Antibody Fv mutants against a DUF6590 domain-containing protein

An arginine on one of the target's strands meets a cluster of aspartates from the starting antibody's CDR-H2. The target is a DUF6590 domain-containing protein from Pleosporineae, and the site extends from this arginine and a nearby lysine to a helix rich in charged side chains.

Target sequence: MARIFMTPWTEPGGSSGDPFTKTARFVVVKPGHSFSVCLRISTYSGQATTKPGVAAHQHAAIILQGSQVVLHEKGERLSKQPIEIKVEEADIDVSAMSRINFAKPYTVEHNVKVRRIGRVVGDSVKRLERYFAESLGFTKLPSESP

Starting Fv: VH: EVQLQQSGPELVQPGASVKISCKTSGYTFTDIEIHWVKQSHGKSLEWIGGIDPDDSDASYKQSFKDKATLTVDKSSSTAYMELNSLTSEDSAVYYCATSSFDYWGQGTLVTVSA VL: DILLTQSPAILSVSPGERVSFSCRASQSVADELHWFQQRINGSPRLLIEFAKIRESGIPSRFSGSGSGTDFTLTINSVESEDIADYYCQQTGFKEKTFGSGTKLEIK

Predicted structure:
Amino acid sequence: MARIFMTPWTEPGGSSGDPFTKTARFVVVKPGHSFSVCLRISTYSGQATTKPGVAAHQHAAIILQGSQVVLHEKGERLSKQPIEIKVEEADIDVSAMSRINFAKPYTVEHNVKVRRIGRVVGDSVKRLERYFAESLGFTKLPSESP
Amino acid sequence: EVQLQQSGPELVQPGASVKISCKTSGYTFTDIEIHWVKQSHGKSLEWIGGIDPDDSDASYKQSFKDKATLTVDKSSSTAYMELNSLTSEDSAVYYCATSSFDYWGQGTLVTVSA
Amino acid sequence: DILLTQSPAILSVSPGERVSFSCRASQSVADELHWFQQRINGSPRLLIEFAKIRESGIPSRFSGSGSGTDFTLTINSVESEDIADYYCQQTGFKEKTFGSGTKLEIK
Repeated sequence: MARIFMTPWTEPGGSSGDPFTKTARFVVVKPGHSFSVCLRISTYSGQATTKPGVAAHQHAAIILQGSQVVLHEKGERLSKQPIEIKVEEADIDVSAMSRINFAKPYTVEHNVKVRRIGRVVGDSVKRLERYFAESLGFTKLPSESP
Repeated sequence: EVQLQQSGPELVQPGASVKISCKTSGYTFTDIEIHWVKQSHGKSLEWIGGIDPDDSDASYKQSFKDKATLTVDKSSSTAYMELNSLTSEDSAVYYCATSSFDYWGQGTLVTVSA
Repeated sequence: DILLTQSPAILSVSPGERVSFSCRASQSVADELHWFQQRINGSPRLLIEFAKIRESGIPSRFSGSGSGTDFTLTINSVESEDIADYYCQQTGFKEKTFGSGTKLEIK
């Protein structure tokens, strides 16, 4: 079961140089003993994948179970099917512009304090696993596994 | 090893109800939805619905909303499907499966006879 | 409802021949199309998921192709154990649907 959480997250400063901290949202794609491999959910400041430099083909929409995908009005195109979630906390809002990036995994240590959001559900659990494996090329090179 | 073990065959009269069980093992029961599929003799497979065992949230194909009721018992890792108001059209083999359809029960034959 | 039309209804081939099964969806299901084998008196067995990905333990003679509305399952060299019914299934929509099936017979 792929769990979803949020935590304060320090980001590199980019061209400005100074790091800054935002609340980041993550989906666990590989739990571990002391850390988990996660994928990040972002709205890209409400621009979704229309933000310059964002590769739409690396992303899927995050939607509440039973909802429809809402594409950004500036011509967003998504090739991946949506990832449906259930929110398990009453005061958590999930923007229609929420996108998960399969191409940039993160490690999140288990000693980090997190707030739970919910979980990926239904058909989307297998879809999540498949899209992540594809982003790593595993279906292409399985013989390179230890 | 993931296994889904269904209850045995049922011979029932029209108008009766039947409750089929699907006992799971080899994985965490609340992690995976259980789905149900009907196969009438000599016909294709028909999806009935699925249930999220974590919160008992069920969804149904429209044609089965008044026919089938899906439930779970977390303590026994068992999913159930109840079929009500049986007619000869309900005679079929019924399968339970995990939500990715990679694991299936052995099927339960329901025969509705006058 | 998404209709999955499989053709032909029956395929009759000799051992060692290449065979292809067709599945057509009434609307695009992207790559959310899966293939199952069902031997007589058996439960369905997942062969190919997401149009092209062979399930663990499935022989390499089975392969899948297609996207959108037109999908193909291929057995490169048919063996006698492949006698079965074959079904496609879509999961791209909330209500899952299965195709009408194709029966494979060995001459």

All structures and outcomes here are computed, so statements about binding describe the quality of a predicted interface that no experiment has tested. Numbering runs sequentially along each chain and follows no antibody scheme. Binder residues are marked heavy or light.

At the start, heavy D52, D54 and D55 form salt bridges with that arginine, target R119, while heavy D52, D55 and D57 pair with target K86. Along the target helix, light E49 pairs with K126, light E32 with R127, light D31 with R130 and light K96 with D123. Each mutant is made from the running best and compared with it.

1. Heavy S100->Y with light I53->P scores below the starting design, which stays the running best. Heavy S100 in CDR-H3 rests against target K126, and light I53 in CDR-L2 grazes target R130 and E134. The mutant cannot be placed reliably on the target. The tyrosine may crowd the helix or the proline may distort its loop, but the pair does not separate these effects.

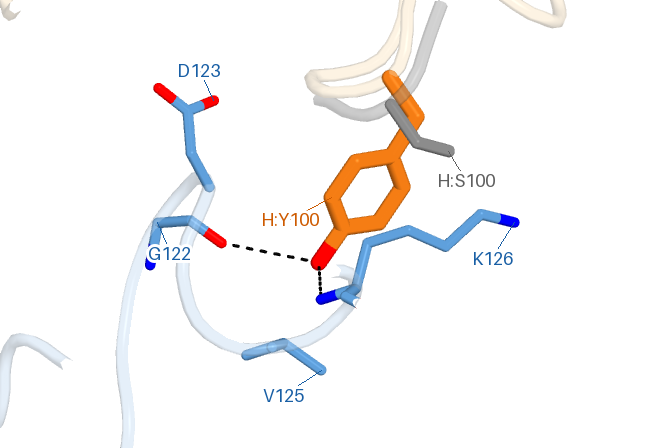
Heavy S100->Y near target G122, D123, V125 and K126, with the old side chain gray, the new one orange and target residues blue. These views use one predicted model apiece and draw its polar contacts as dashes; only those that persist from model to model count as bonds in the text.

2. Heavy D54->E is predicted to boost binding and becomes the running best. The CDR-H2 aspartate forms a salt bridge with target R119 but also lies close to the like charge of target E88. In this model the glutamate simply lies against R119. The longer side chain may place its charge more comfortably, and a salt bridge from this position appears dispensable.

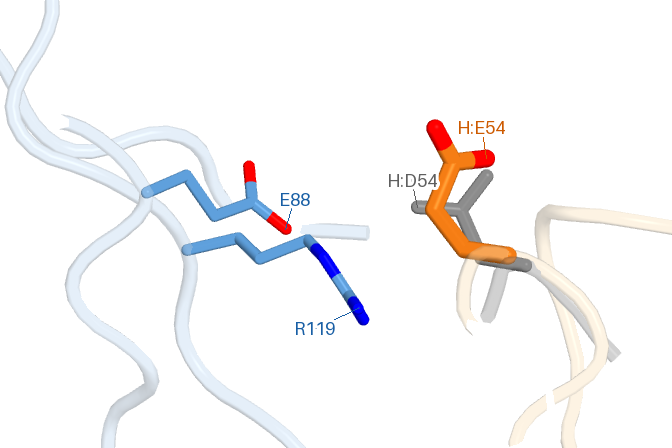
Heavy D54->E beside target E88 and R119.

3. With heavy E33->M and light K94->Q, predicted affinity is much lower, and neither is kept. Heavy E33 in CDR-H1 only brushes target Q65 and G122, whereas the methionine settles against G122. In CDR-L3, light K94 has a salt bridge with target E84, and the glutamine makes no lasting contact. Losing that pair could explain the drop, as could removing an acid that faces a largely basic site.

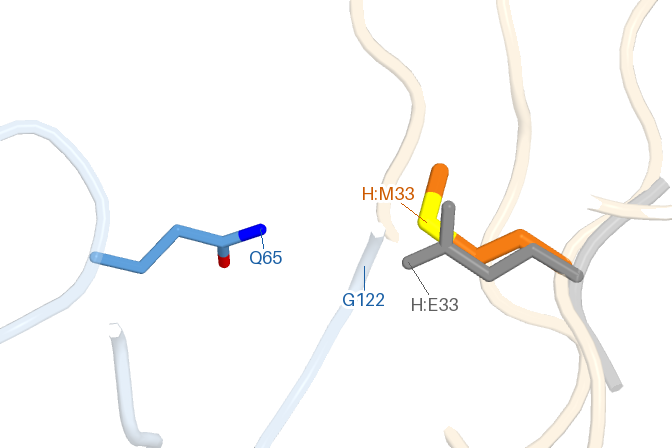
Heavy E33->M with target Q65 and G122.

4. Heavy D52->A plus light E49->T makes a far poorer predicted binder and is set aside. Heavy D52 bridges to target K86 and R119, and light E49, a framework residue, to target K126. The mutant has no dependable pose. Neither replacement carries a charge, so weaker attraction to both strands and helix is a likely cause, though each mutation's share is unknown.

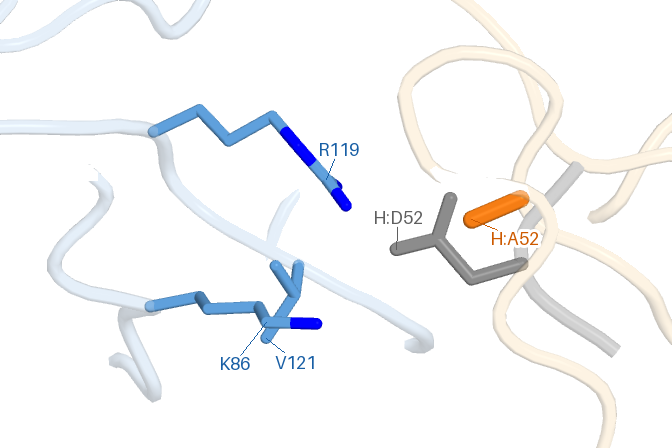
Heavy D52->A among target K86, R119 and V121.

5. Heavy D55->W and light K96->N together are predicted to diminish binding sharply, and the running best stands. Heavy D55 lies against target K86 and pairs with both it and R119, while light K96 pairs with target D123. No trustworthy pose emerges for the mutant. A bulky indole and a neutral amide cannot form these salt bridges, and either loss may matter.

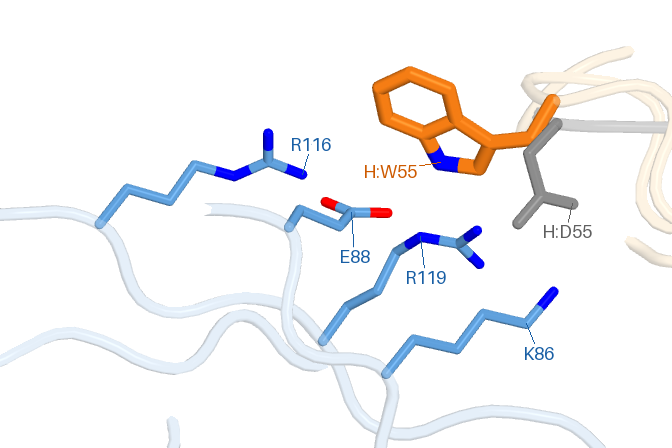
Heavy D55->W, laid onto the earlier design's pose, with target K86, E88, R116 and R119.

6. Heavy D55->K with light F50->W scores far below the running best. The first mutation puts a positive charge where an acid pairs with target K86 and R119. The second enlarges a CDR-L2 ring that rests on target K126 and R130. Repulsion and crowding are both plausible, but the modelled complex is too uncertain to show either.

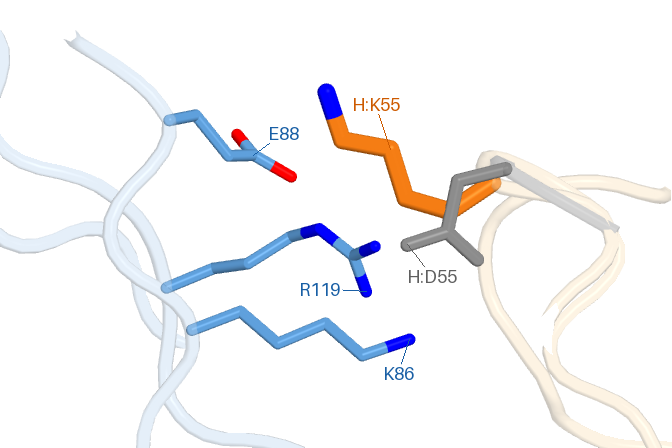
Heavy D55->K, superposed on the earlier design's pose, near target K86, E88 and R119.

7. For light E32->M with light F93->L, predicted affinity decreases steeply, and both are dropped. Light E32 in CDR-L1 forms a salt bridge with target R127, whereas light F93 has no consistent target contact. The mutant finds no reliable placement. Loss of the acid is the more obvious suspect, although an effect of the leucine on the shape of CDR-L3 cannot be excluded.

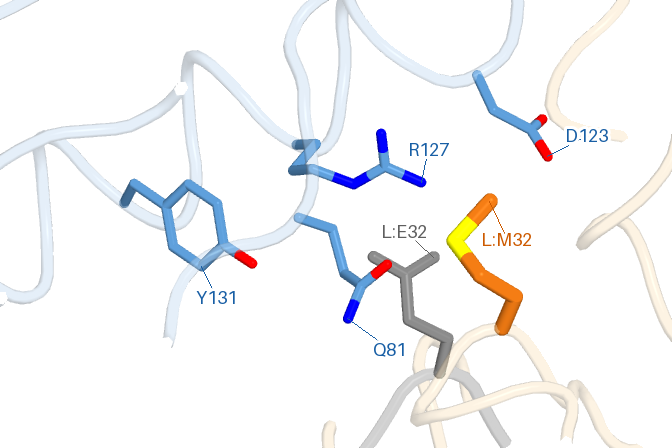
Light E32->M with target Q81, D123, R127 and Y131.

8. Light T91->P leaves predicted affinity essentially unchanged and is not carried forward. The CDR-L3 threonine skims target D123 and R127, and the proline skims only D123. Elsewhere, heavy D102 gains a salt bridge with target K126 while light K94 loses its own with target E84. These shifts may roughly cancel.

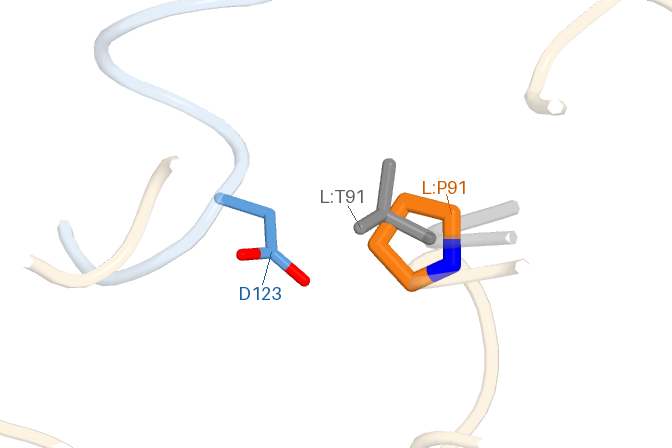
Light T91->P next to target D123.

9. Light E32->Y combined with light F50->Y is a much poorer predicted binder than the running best. One mutation removes the acid paired with target R127, and the other adds a hydroxyl to the ring lying on target K126 and R130. With no credible pose for the mutant, this pair alone cannot say which tyrosine is costly.

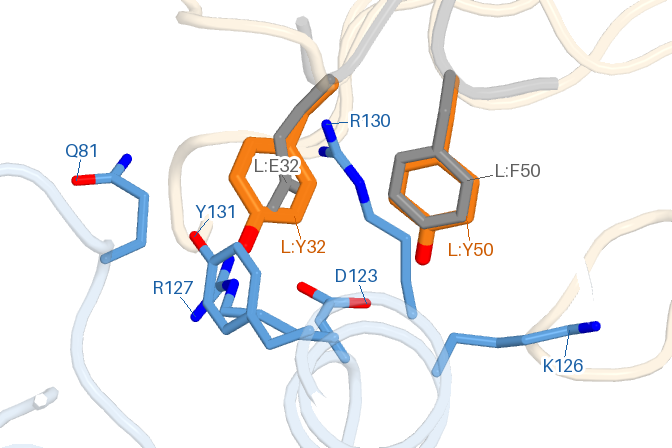
Light E32->Y and light F50->Y, laid onto the earlier design's pose, with target Q81, D123, K126, R127, R130 and Y131.

10. Light E32->Y alone also scores far below the running best. Again the complex cannot be modelled with confidence, and tyrosine has no charge to offer target R127. This mutation is sufficient for a large drop, probably through lost charge, added bulk or both. The effect of light F50->Y by itself stays unknown.

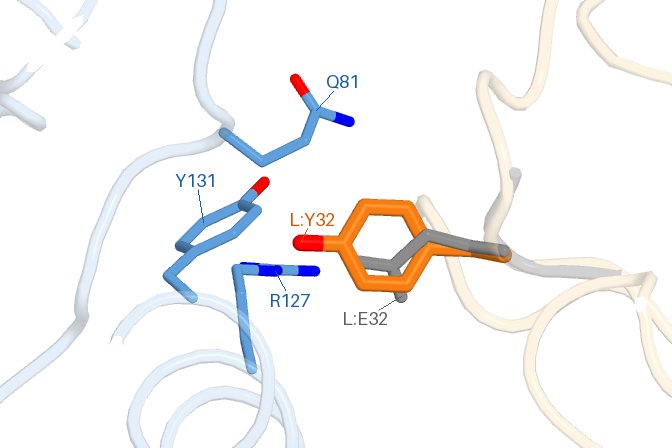
Light E32->Y, overlaid on the earlier design's pose, beside target Q81, R127 and Y131.

11. With heavy E33->D and light G92->L, predicted affinity increases, and both enter the running best. The shorter heavy-chain acid keeps a faint contact with target G122 and no longer reaches Q65. Light G92 makes no stable contact, but the leucine sits against target Q81, and light E55 gains a salt bridge with target K140. The added packing is an attractive explanation, though neither mutation is tested alone.

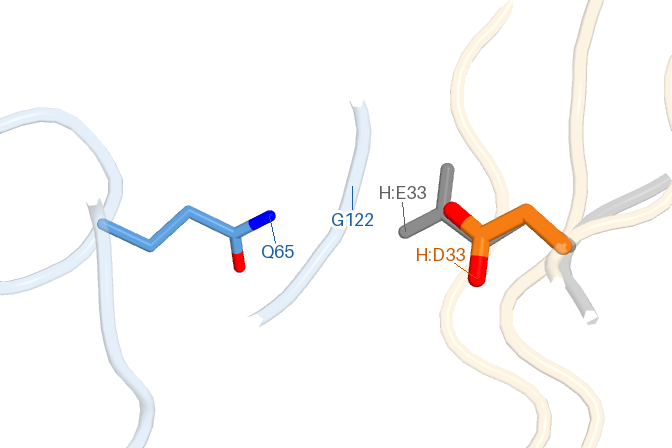
Heavy E33->D near target Q65 and G122.

12. Heavy D31->E scores about level with the running best and is not adopted. This CDR-H1 aspartate touches target M1 in the starting design but has no persistent contact in the running best. The glutamate only just reaches M1. Keeping the charge at such a peripheral position seems to change little.

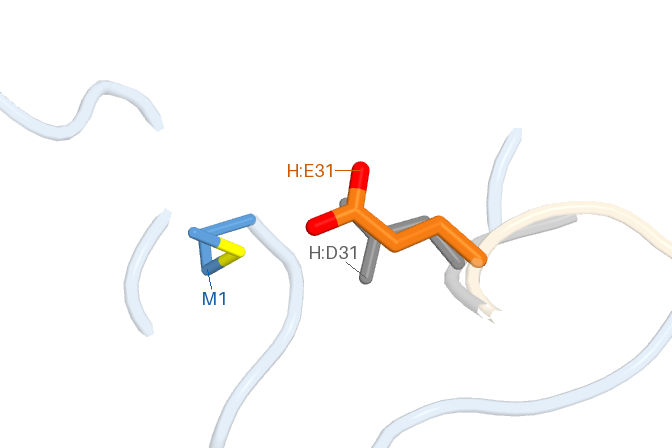
Heavy D31->E beside target M1.

13. Heavy E54->Y with heavy S100->G is a better predicted binder and takes over as the running best. In the preceding model, heavy E54 lies on target R119 but close to the negative charge of E88. The tyrosine packs against both and hydrogen-bonds to target R116, suggesting that a neutral, polar ring suits this patch of mixed charge. Heavy G100 touches target K126 more lightly than the serine does, and that lysine exchanges its salt bridge with light E49 for one with heavy D102. Either mutation, or both, may supply the gain.

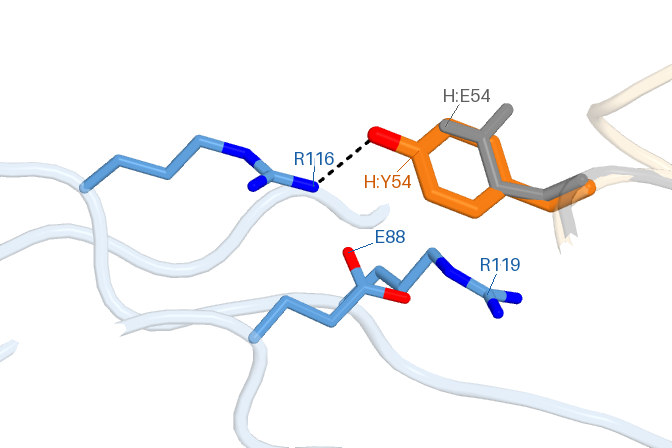
Heavy E54->Y among target E88, R116 and R119.

14. Heavy D33->E with light D31->G is predicted to diminish binding, so both aspartates stay. The restored heavy-chain glutamate presses more closely on target G122. Light D31 in CDR-L1 forms a salt bridge with target R130, and the glycine holds no regular contact. That lost pair is a reasonable explanation, but the reversal at heavy position 33 may contribute.

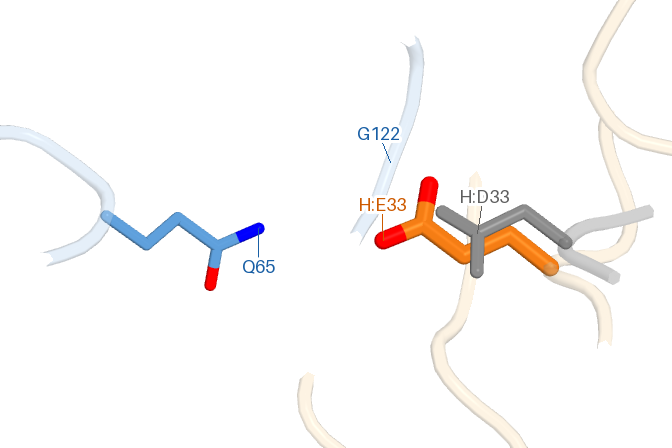
Heavy D33->E with target Q65 and G122.

15. For heavy D55->Q with light D31->E, predicted affinity is far lower, and neither is retained. The glutamine touches target K86 but lacks the aspartate's salt bridges with K86 and R119. Light E31 preserves the bridge with target R130. The contacts therefore point toward the heavy-chain mutation, in line with the tryptophan and lysine mutants there, although each of these carries a second change.

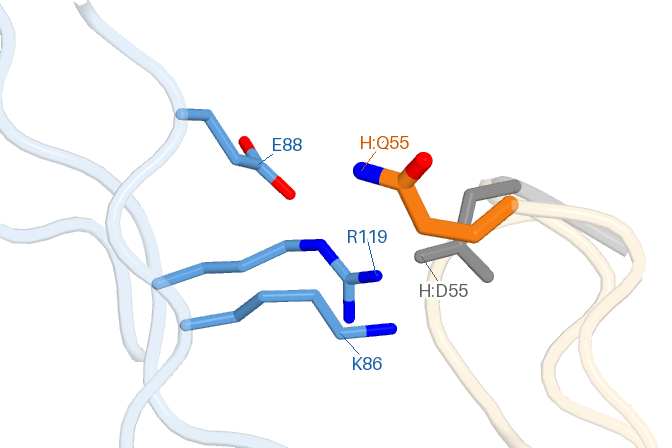
Heavy D55->Q near target K86, E88 and R119.

16. Light E32->Q scores below the running best, which keeps its glutamate. The amide hydrogen-bonds to target R127 in place of the salt bridge and leans on target Q81, while neighbouring light D31 loses its bridge with target R130. Since the side chains are similar in size, charge appears to matter here. Retaining shape and a polar contact may explain why glutamine costs less than tyrosine.

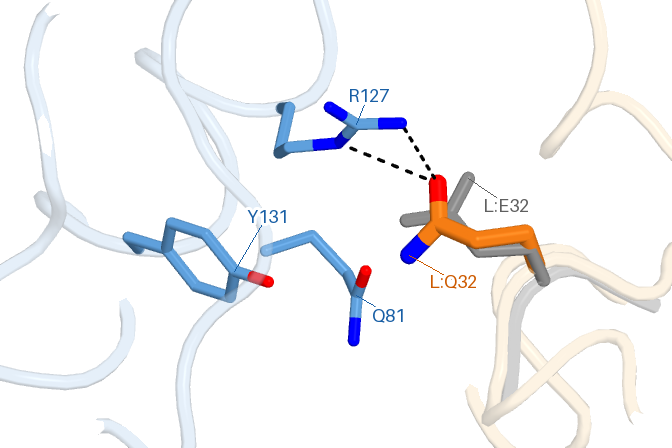
Light E32->Q with target Q81, R127 and Y131.

17. With light F50->L, predicted affinity decreases greatly, and the phenylalanine stays. Both side chains rest against target R130, but in the mutant that arginine pairs with light E49 instead of light D31. The flat ring may hold the arginine in position, perhaps through a cation–π interaction that leucine cannot make. The contacts alone do not account for so large a drop.

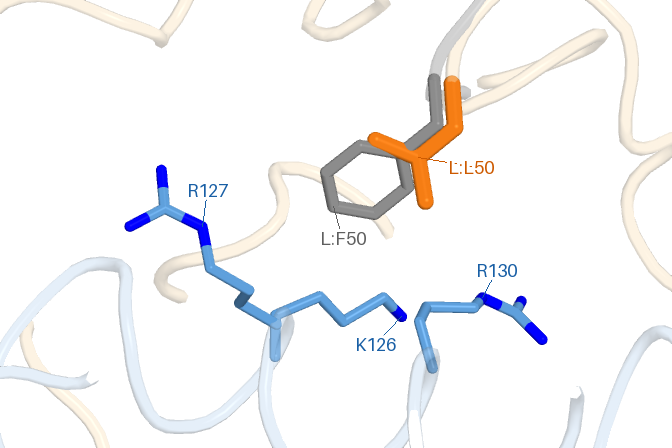
Light F50->L beside target K126, R127 and R130.

The best design overall is mutant 13, which differs from the start by heavy E33->D, heavy D54->Y, heavy S100->G and light G92->L. It scores far above the starting design, and its interface is predicted with confidence.

Final Fv: VH: EVQLQQSGPELVQPGASVKISCKTSGYTFTDIDIHWVKQSHGKSLEWIGGIDPYDSDASYKQSFKDKATLTVDKSSSTAYMELNSLTSEDSAVYYCATSGFDYWGQGTLVTVSA VL: DILLTQSPAILSVSPGERVSFSCRASQSVADELHWFQQRINGSPRLLIEFAKIRESGIPSRFSGSGSGTDFTLTINSVESEDIADYYCQQTLFKEKTFGSGTKLEIK

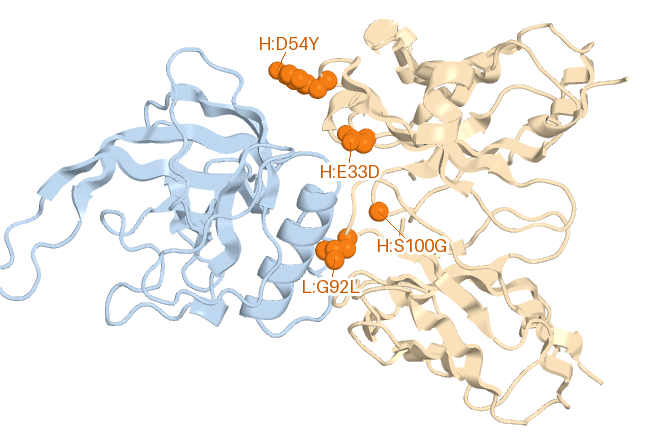
The whole final complex, with the target pale blue, the binder pale orange and the side chains that differ from the start as orange spheres.

The predictions favor an acidic binding surface that meets both basic patches of this target. On the strands, heavy D52 and D55 pair with target K86 and R119, and heavy D57 adds to the contact with K86. Heavy position 54 is the exception, since it also faces target E88. The best design has a tyrosine there, able to pack and to hydrogen-bond with target R116.

On the helix, the favored arrangement sets light E32 against target R127, light D31 against target R130 and heavy D102 against target K126, with basic light K96 answering target D123. Light F50 and I53 pack against target R130. In the adjoining loops, light E49 and E55 pair with target K140, and hydrophobic light L92 covers target Q81. Single mutations give the clearest support to the acid at light 32 and the aromatic ring at light 50. Heavy D33, Y54 and G100 and light L92 are supported only as members of pairs.

The predictions argue against neutralizing light E32 or trading the ring of light F50 for leucine. On the less direct evidence of paired mutations, they also discourage removing the charge from heavy D52 or D55 or from light D31, E49, K94 or K96, and combining a bulky residue at heavy 100 with proline at light 53. What they favor is keeping the central charge pairs intact and adding packing beside them.